A tyrosine on a target helix sits at the heart of this site, where a loop and a helix of the binder meet it. The target is an archaeal FAS1 domain-containing protein, or possibly one domain of it, and the binder is a 68-residue miniprotein.

Target sequence: MINQPQSDIMTVLMGMNETDTAKSMMVTGSIDRVLSRGTHTVFAPGETVIREMDADREQISALTNYMHTANQTMQGFITDSMVMPADMARGKTITMLNGKTLSASSKDGTLMLDGARITRAIQATNGMIYVIDSIPGQ

Starting binder: SPPFFPMLSFDEAMRLLEEAEGGSDDEVLEAARAFLNYLRGNPPPDRERAARAQEYAERLVERYEARQ

Predicted structure:
């Protein structure tokens, strides 16, 4: 029952505990509009990654700038296609919404995205969610 | 270096909304919409305070949408 997709990506993310900050950034940046149509894959940073993403607060001068920054940041973690675990294991090159390309792979049975480890994979009705434990491409 | 994403507290978000209210009608409207997105993604533990802030921002959106 719970392994069959019953919910879209945003609904699944809203129910998850381990990606609270990524979820916050996606909602704040209105990414739900991006995900409302078509099929997507989201690579959501876990909470340990968020400590590495702490930012210079002096750059926040307006709520609309904060919203824009959240939107732009999260576009680097989303692609406009269904990327299944098998695609990840075969080494697919993935182009994110912001144009950045990242390389998937498998190492010792663990799925990887440009050096970031995939700790969880969840299928949604409109795509895939992967939780990552670091920022890809570091 | 990795991109920085500033983590905004509820009090900071409220301050930014209050500051925006001194601006143009469009600035107030867009700030209120951004604040509601913020609250949806960052619900504070004080539910009464969150509800008052949400209601306030919703009133701003309604008021300034009517001017467009």
């Amino acid at each position: 029952m719970i392994n069959q997709p019953q919910s879209d990506i945003m609904t699944v993310l809203m129910g998850m505990n381990e990606t609270d900050t990524a979820k916050s950034m996606m909602v704040t940046g209105s990414i739900d509009r991006v995900l409302s149509r078509g099929t997507h894959t989201v690579f959501a940073p876990g909470e340990t990654v968020i400590r590495e993403m702490d930012a210079d607060r002096e750059q926040i001068s307006a709520l609309t700038n904060y919203m824009h920054t959240a939107n732009q940041t999260m576009q680097g973690f989303i692609t406009d296609s269904m990327v299944m675990p098998a695609d990840m294991a075969r080494g697919k090159t993935i182009t994110m919404l912001n144009g950045k390309t990242l390389s998937a792979s498998s190492k010792d049975g663990t799925l990887m995205l440009d050096g970031a480890r995939i700790t969880r994979a969840i299928q949604a009705t409109n795509g895939m969610i992967y939780v990552i434990d670091s920022i890809p491409g570091q | 270096s990795p991109p920085f994403f500033p983590m905004l507290s509820f009090d900071e978000a409220m301050r930014l909304l209050e500051e925006a209210e001194g601006g143009s009608d469009d600035e107030v409207l867009e700030a209120a919409r951004a604040f509601l997105n913020y609250l949806r993604g960052n619900p504070p533990p004080d539910r009464e305070r969150a509800a008052r802030a949400q209601e306030y921002a919703e009133r701003l959106v309604e008021r300034y949408e009517a001017r467009q």

All structures and binding effects here come from computation, not from experiments. Each variant is made from, and compared with, the incumbent, meaning the best design so far. Every swap is in the binder.

## Variant 1

What happens with F5Q in the N-terminal loop and N37Q in helix 2?

Result: The predicted effect is negative. In the incumbent, F5 lies against target M25, Y66, T69 and A70, while N37 touches target T28 and hydrogen-bonds to S30. The variant cannot be placed reliably. Losing the aromatic ring or lengthening the amide could each be responsible.

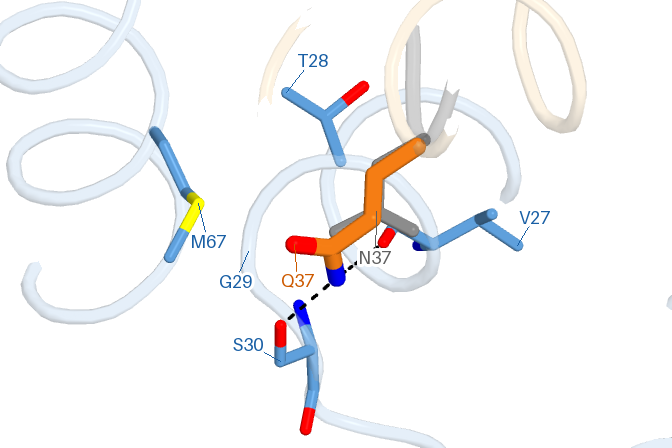
N37Q beside target T28 and S30, with the old side chain gray, the new one orange and target residues blue. Only one of the repeated predictions is pictured each time, with dashes for its possible hydrogen bonds; the text follows the consensus of the predictions, so the two can differ.

## Variant 2

How does R40Y, in helix 2, fare?

Result: The modelled interaction gets weaker. R40 rests on target V27 and forms a salt bridge with D32. Tyrosine gives no dependable pose, probably because its neutral ring cannot replace that charge pairing.

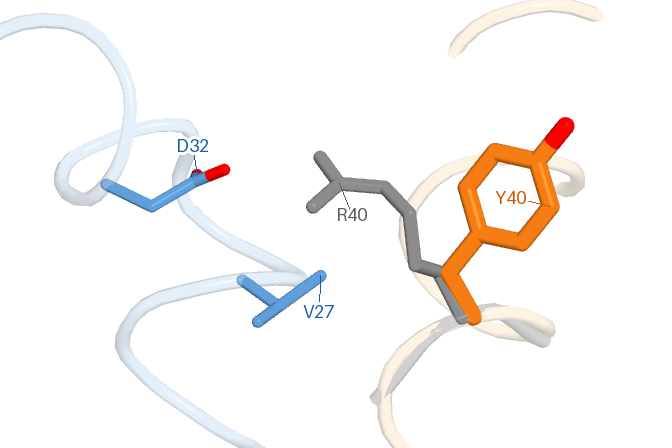
R40Y with target V27 and D32.

## Variant 3

What about L16F in helix 1, together with N37Y?

Result: The pair is predicted to impair binding severely. L16 normally fits against target S61, A62 and L63, and N37 against T28 and S30. The variant's position is uncertain; either bulky ring might crowd its site.

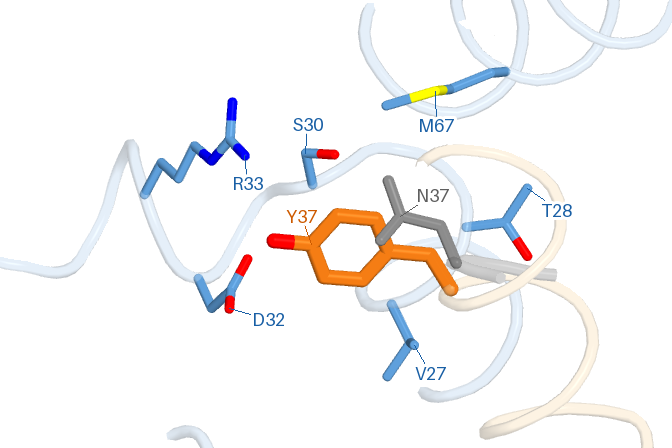
N37Y near target T28, S30 and D32.

## Variant 4

What do E30K and F35P do in helix 2?

Result: The predicted effect is strongly negative, and no credible complex emerges. E30 only grazes target T64, whereas F35 leans on target L63. Proline removes that ring and tends to break helices, making it the likelier cause, though the charge reversal is not tested separately.

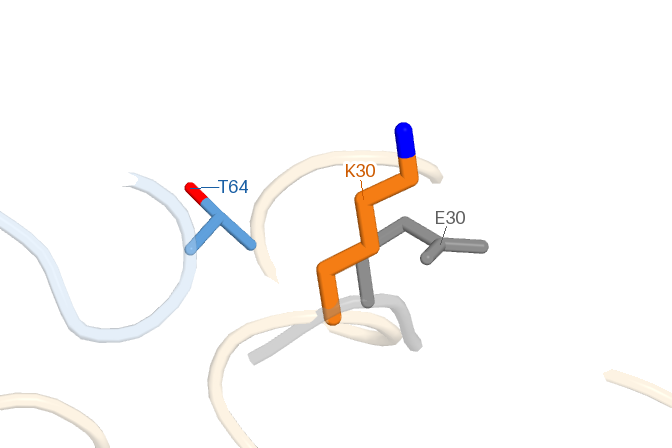
E30K near target T64, with the variant overlaid on the earlier design's pose.

## Variant 5

How does A34L, also in helix 2, compare?

Result: This swap is predicted to impair binding. The methyl group of A34 nestles among target L63, T64 and M67. Leucine is hydrophobic too, yet yields no reliable pose, which suggests that there is little spare room.

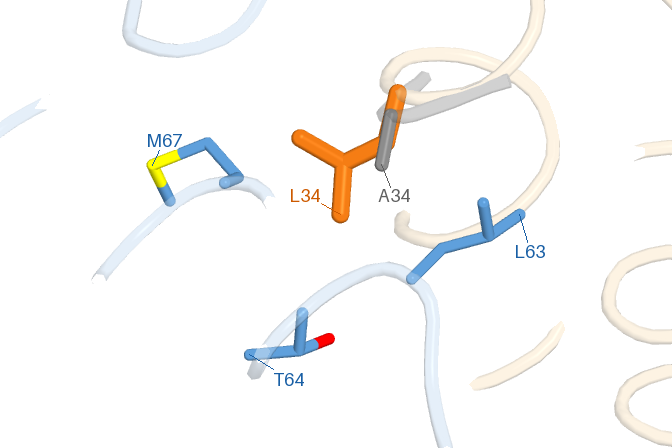
A34L facing target L63, T64 and M67.

## Variant 6

What follows from F10L in helix 1?

Result: The predicted effect is positive, and this variant becomes the incumbent. Neither residue touches the target consistently, so the contacts do not explain the gain.

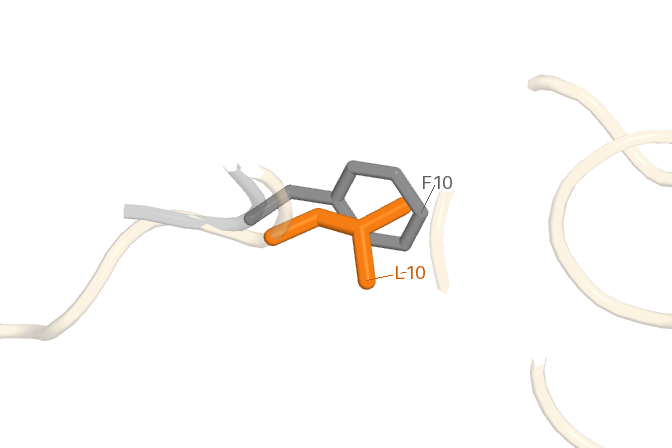
F10L, with no target residue near enough to be drawn.

## Variant 7

What if position 34 takes lysine, in A34K?

Result: The modelled interaction gets much weaker. Alanine's fit against target L63, T64 and M67 gives way to an unresolved pose. Like leucine, lysine is probably too large, and burying its charge would add a further cost.

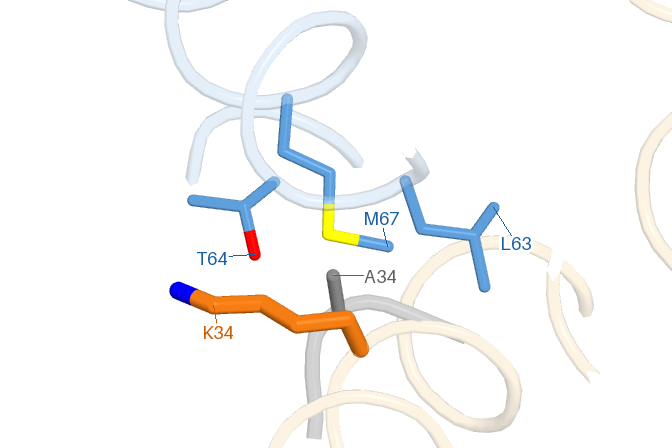
A34K facing target L63, T64 and M67.

## Variant 8

How do S9T, in the N-terminal loop, and F35Y fare?

Result: Together they are predicted to impair binding. Position 9 has no lasting target contact either way, and Y35 meets target L63 just as F35 does. The added hydroxyl may suit a hydrophobic setting poorly, but the contacts single out neither swap.

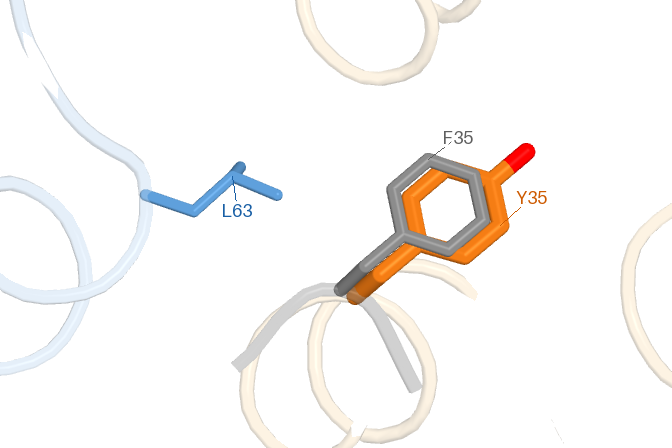
F35Y beside target L63.

## Variant 9

What does N37S do on its own?

Result: Its predicted effect is negative. Serine still touches target T28 but loses the hydrogen bond to target S30. The shorter side chain apparently cannot span the gap that asparagine bridges.

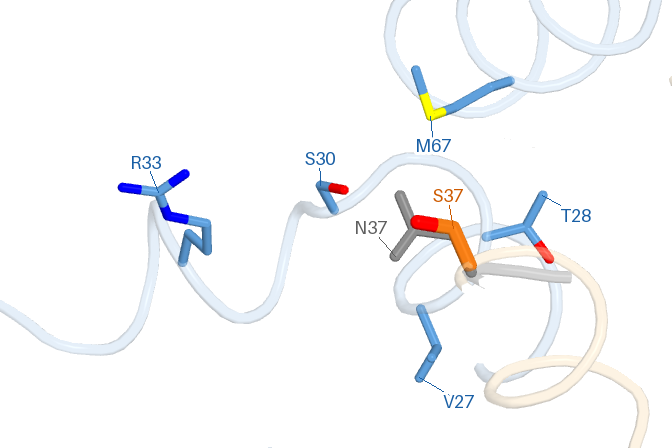
N37S with target T28 and S30.

## Variant 10

What is the effect of A13W in helix 1?

Result: The modelled interaction weakens sharply. A13 only brushes target L63, and with tryptophan the binder has no trustworthy placement. The large ring may collide with the target or disturb the binder's own fold, so a light contact need not mean free space.

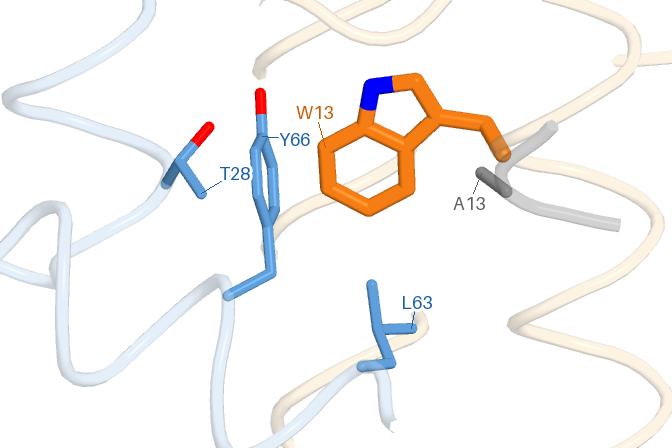
A13W near target T28, L63 and Y66.

## Variant 11

What comes of F4L in the N-terminal loop with A31K in helix 2?

Result: The predicted effect is heavily negative. In the incumbent, F4 sits among target M25, P45, I50, M53, T73 and F77, and A31 skims target L63 and T64. The variant finds no convincing pose. Leucine may underfill the largely hydrophobic pocket, or lysine may intrude beside target L63.

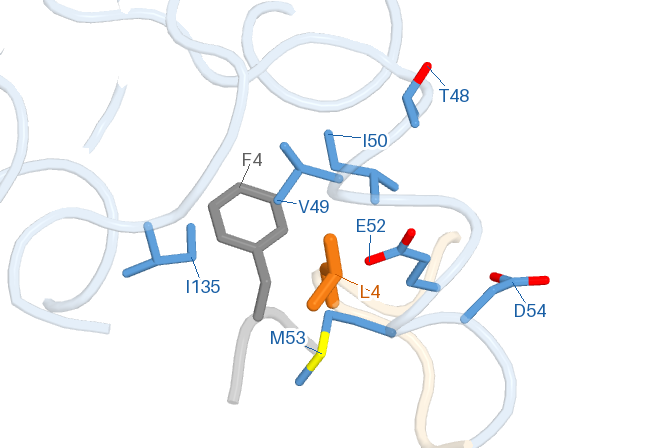
F4L near target I50, M53 and D54, with the variant overlaid on the earlier design's pose.

## Variant 12

What happens with M7I in the N-terminal loop and G41A in helix 2?

Result: The pair is predicted to improve binding greatly and is carried forward. M7 touches target T21 and makes a backbone hydrogen bond to R57, whereas I7 only grazes target S24 and Y66. At position 41, glycine's backbone hydrogen bond to target S24 gives way to alanine's packing against S24 and V27.

Elsewhere, binder F4 gains a backbone hydrogen bond to target Q59, and binder N37 bonds to the backbone of target T28. Binder E12 loses its salt bridge to target R57, and binder N42 its hydrogen bond to target T28. Alanine plausibly fills a small gap and steadies the helix, but the swaps share the credit.

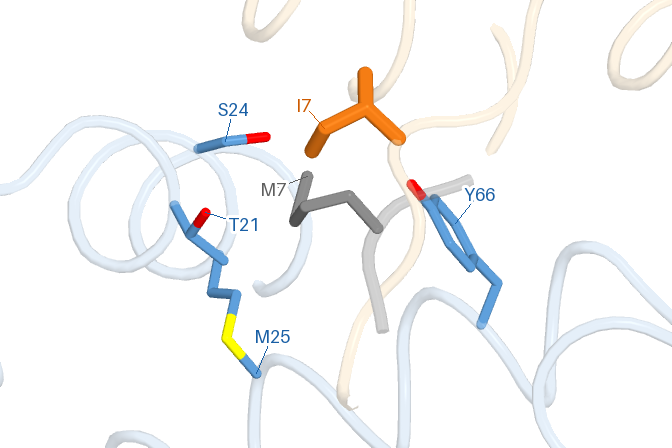
M7I near target T21, S24, M25 and Y66.

## Variant 13

What do E19K in helix 1 and R63E in helix 3 bring?

Result: The modelled interaction gets stronger, and both swaps join the incumbent. E19 hardly reaches target S61, but K19 hydrogen-bonds to its backbone, as lysine's amino group can donate to a carbonyl. Binder position 63 makes no stable target contact in either form. Binder F5 and A31 also settle against target T69 and L63, respectively. The new bond is a plausible cause, though not an isolated one.

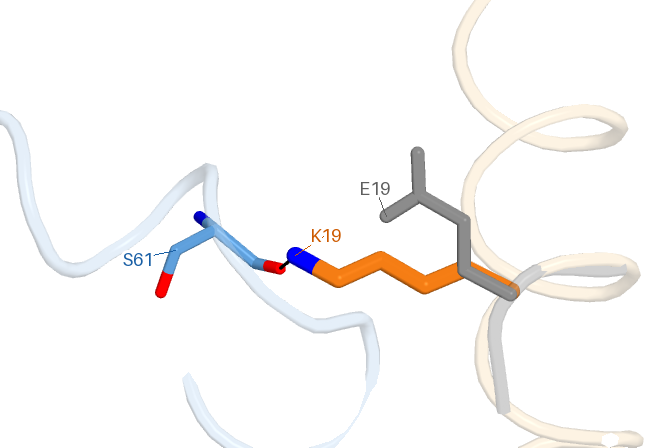
E19K beside target S61.

## Variant 14

How does K19R fare alongside A41G?

Result: Binding is predicted to be greatly impaired. R19 keeps the hydrogen bond to the backbone of target S61, while G41 retains only faint contact with target S24 and V27. Binder F4 gains contact with target P45, F77 and I135, but binder F5 leaves target T21 and binder A31 leaves target L63. The missing methyl group is the likelier explanation, although arginine may contribute.

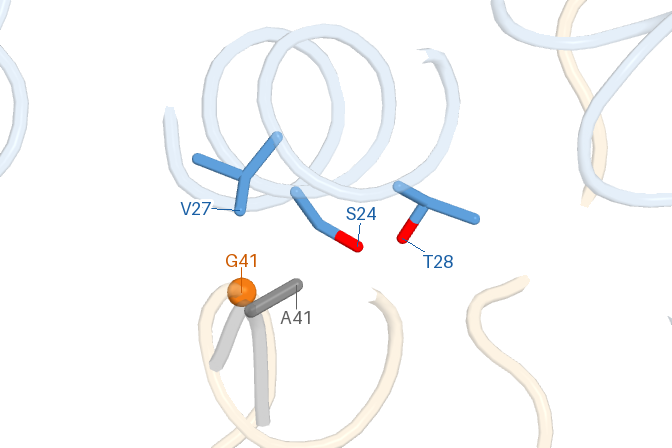
A41G with target S24, V27 and T28.

## Variant 15

What about F4E and F5Y, neighbours in the N-terminal loop?

Result: The predicted effect is strongly negative, with no dependable pose. The incumbent's F4 is surrounded by target residues including M25, I50 and M53, and its F5 lies along target T21, M25, Y66, T69 and A70. Burying glutamate in the F4 pocket is probably costly, and the share due to tyrosine is unknown.

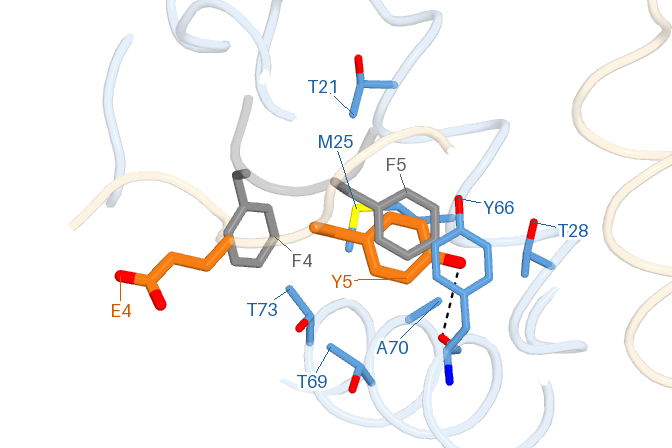
F4E and F5Y near target M25, Y66, T69 and T73.

## Variant 16

What do L17V and K19A do in helix 1?

Result: The modelled interaction becomes far weaker. The shorter V17 scarcely reaches target L63, which L17 sits against, and A19 loses the bond to target S61. Binder P6 and E12 gain contacts with target R57, the latter a salt bridge. Meanwhile binder F5 leaves target T21, binder A31 leaves target L63, and binder N37 loses its bond to the backbone of target T28. Either shortening could loosen the fit.

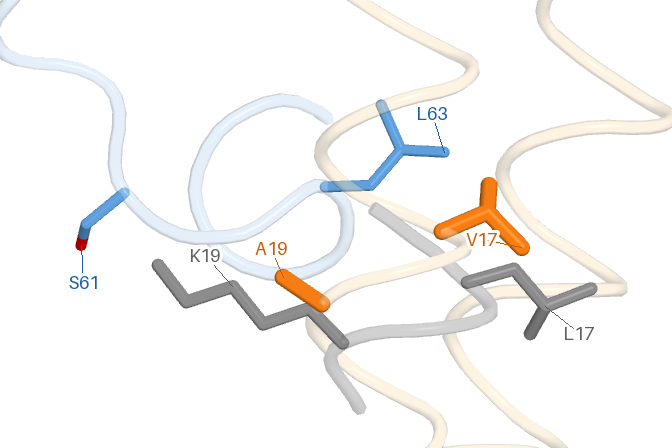
L17V and K19A with target S61 and L63.

## The final design and what the target favors

The best design is variant 13, carrying M7I, F10L, E19K, G41A and R63E. It is predicted to bind far better than the start, with a confidently modelled interface.

Final binder: SPPFFPILSLDEAMRLLEKAEGGSDDEVLEAARAFLNYLRANPPPDRERAARAQEYAERLVEEYEARQ

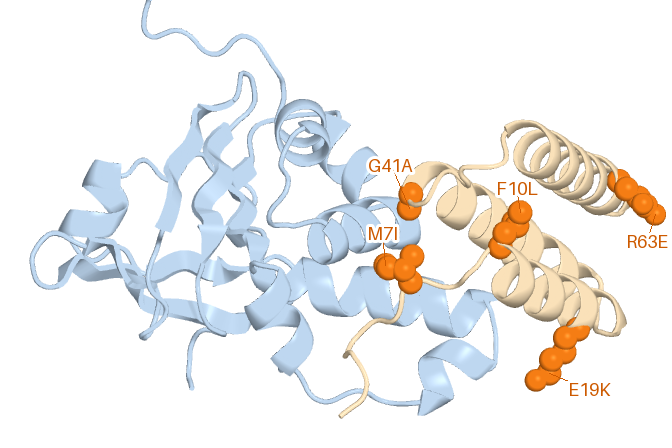
The whole final complex, with the target pale blue, the binder pale orange and side chains that differ from the start as orange spheres.

The predictions favor phenylalanines at binder positions 4 and 5, the first among target M25, I50 and M53 and the second against target Y66, though neither is changed alone. Binder P6 and L8 cover target I60 and hydrogen-bond through their backbones to Y66. Target L63 gathers a hydrophobic cluster of binder L16, L17, A31, A34 and F35.

Small side chains are favored at binder positions 13 and 34, and probably alanine at 41, against target S24 and V27. The preferred polar partners are binder N37 for target S30, binder R40 for target D32 and, less certainly, binder K19 for the backbone of target S61. The salt bridge to target R57 appears dispensable.

The predictions argue against added bulk at the tight alanine sites, shortening binder N37 and neutralizing binder R40. More tentatively, they also discourage charges in the hydrophobic patches, proline within helix 2 and trimming the side chains that reach target L63.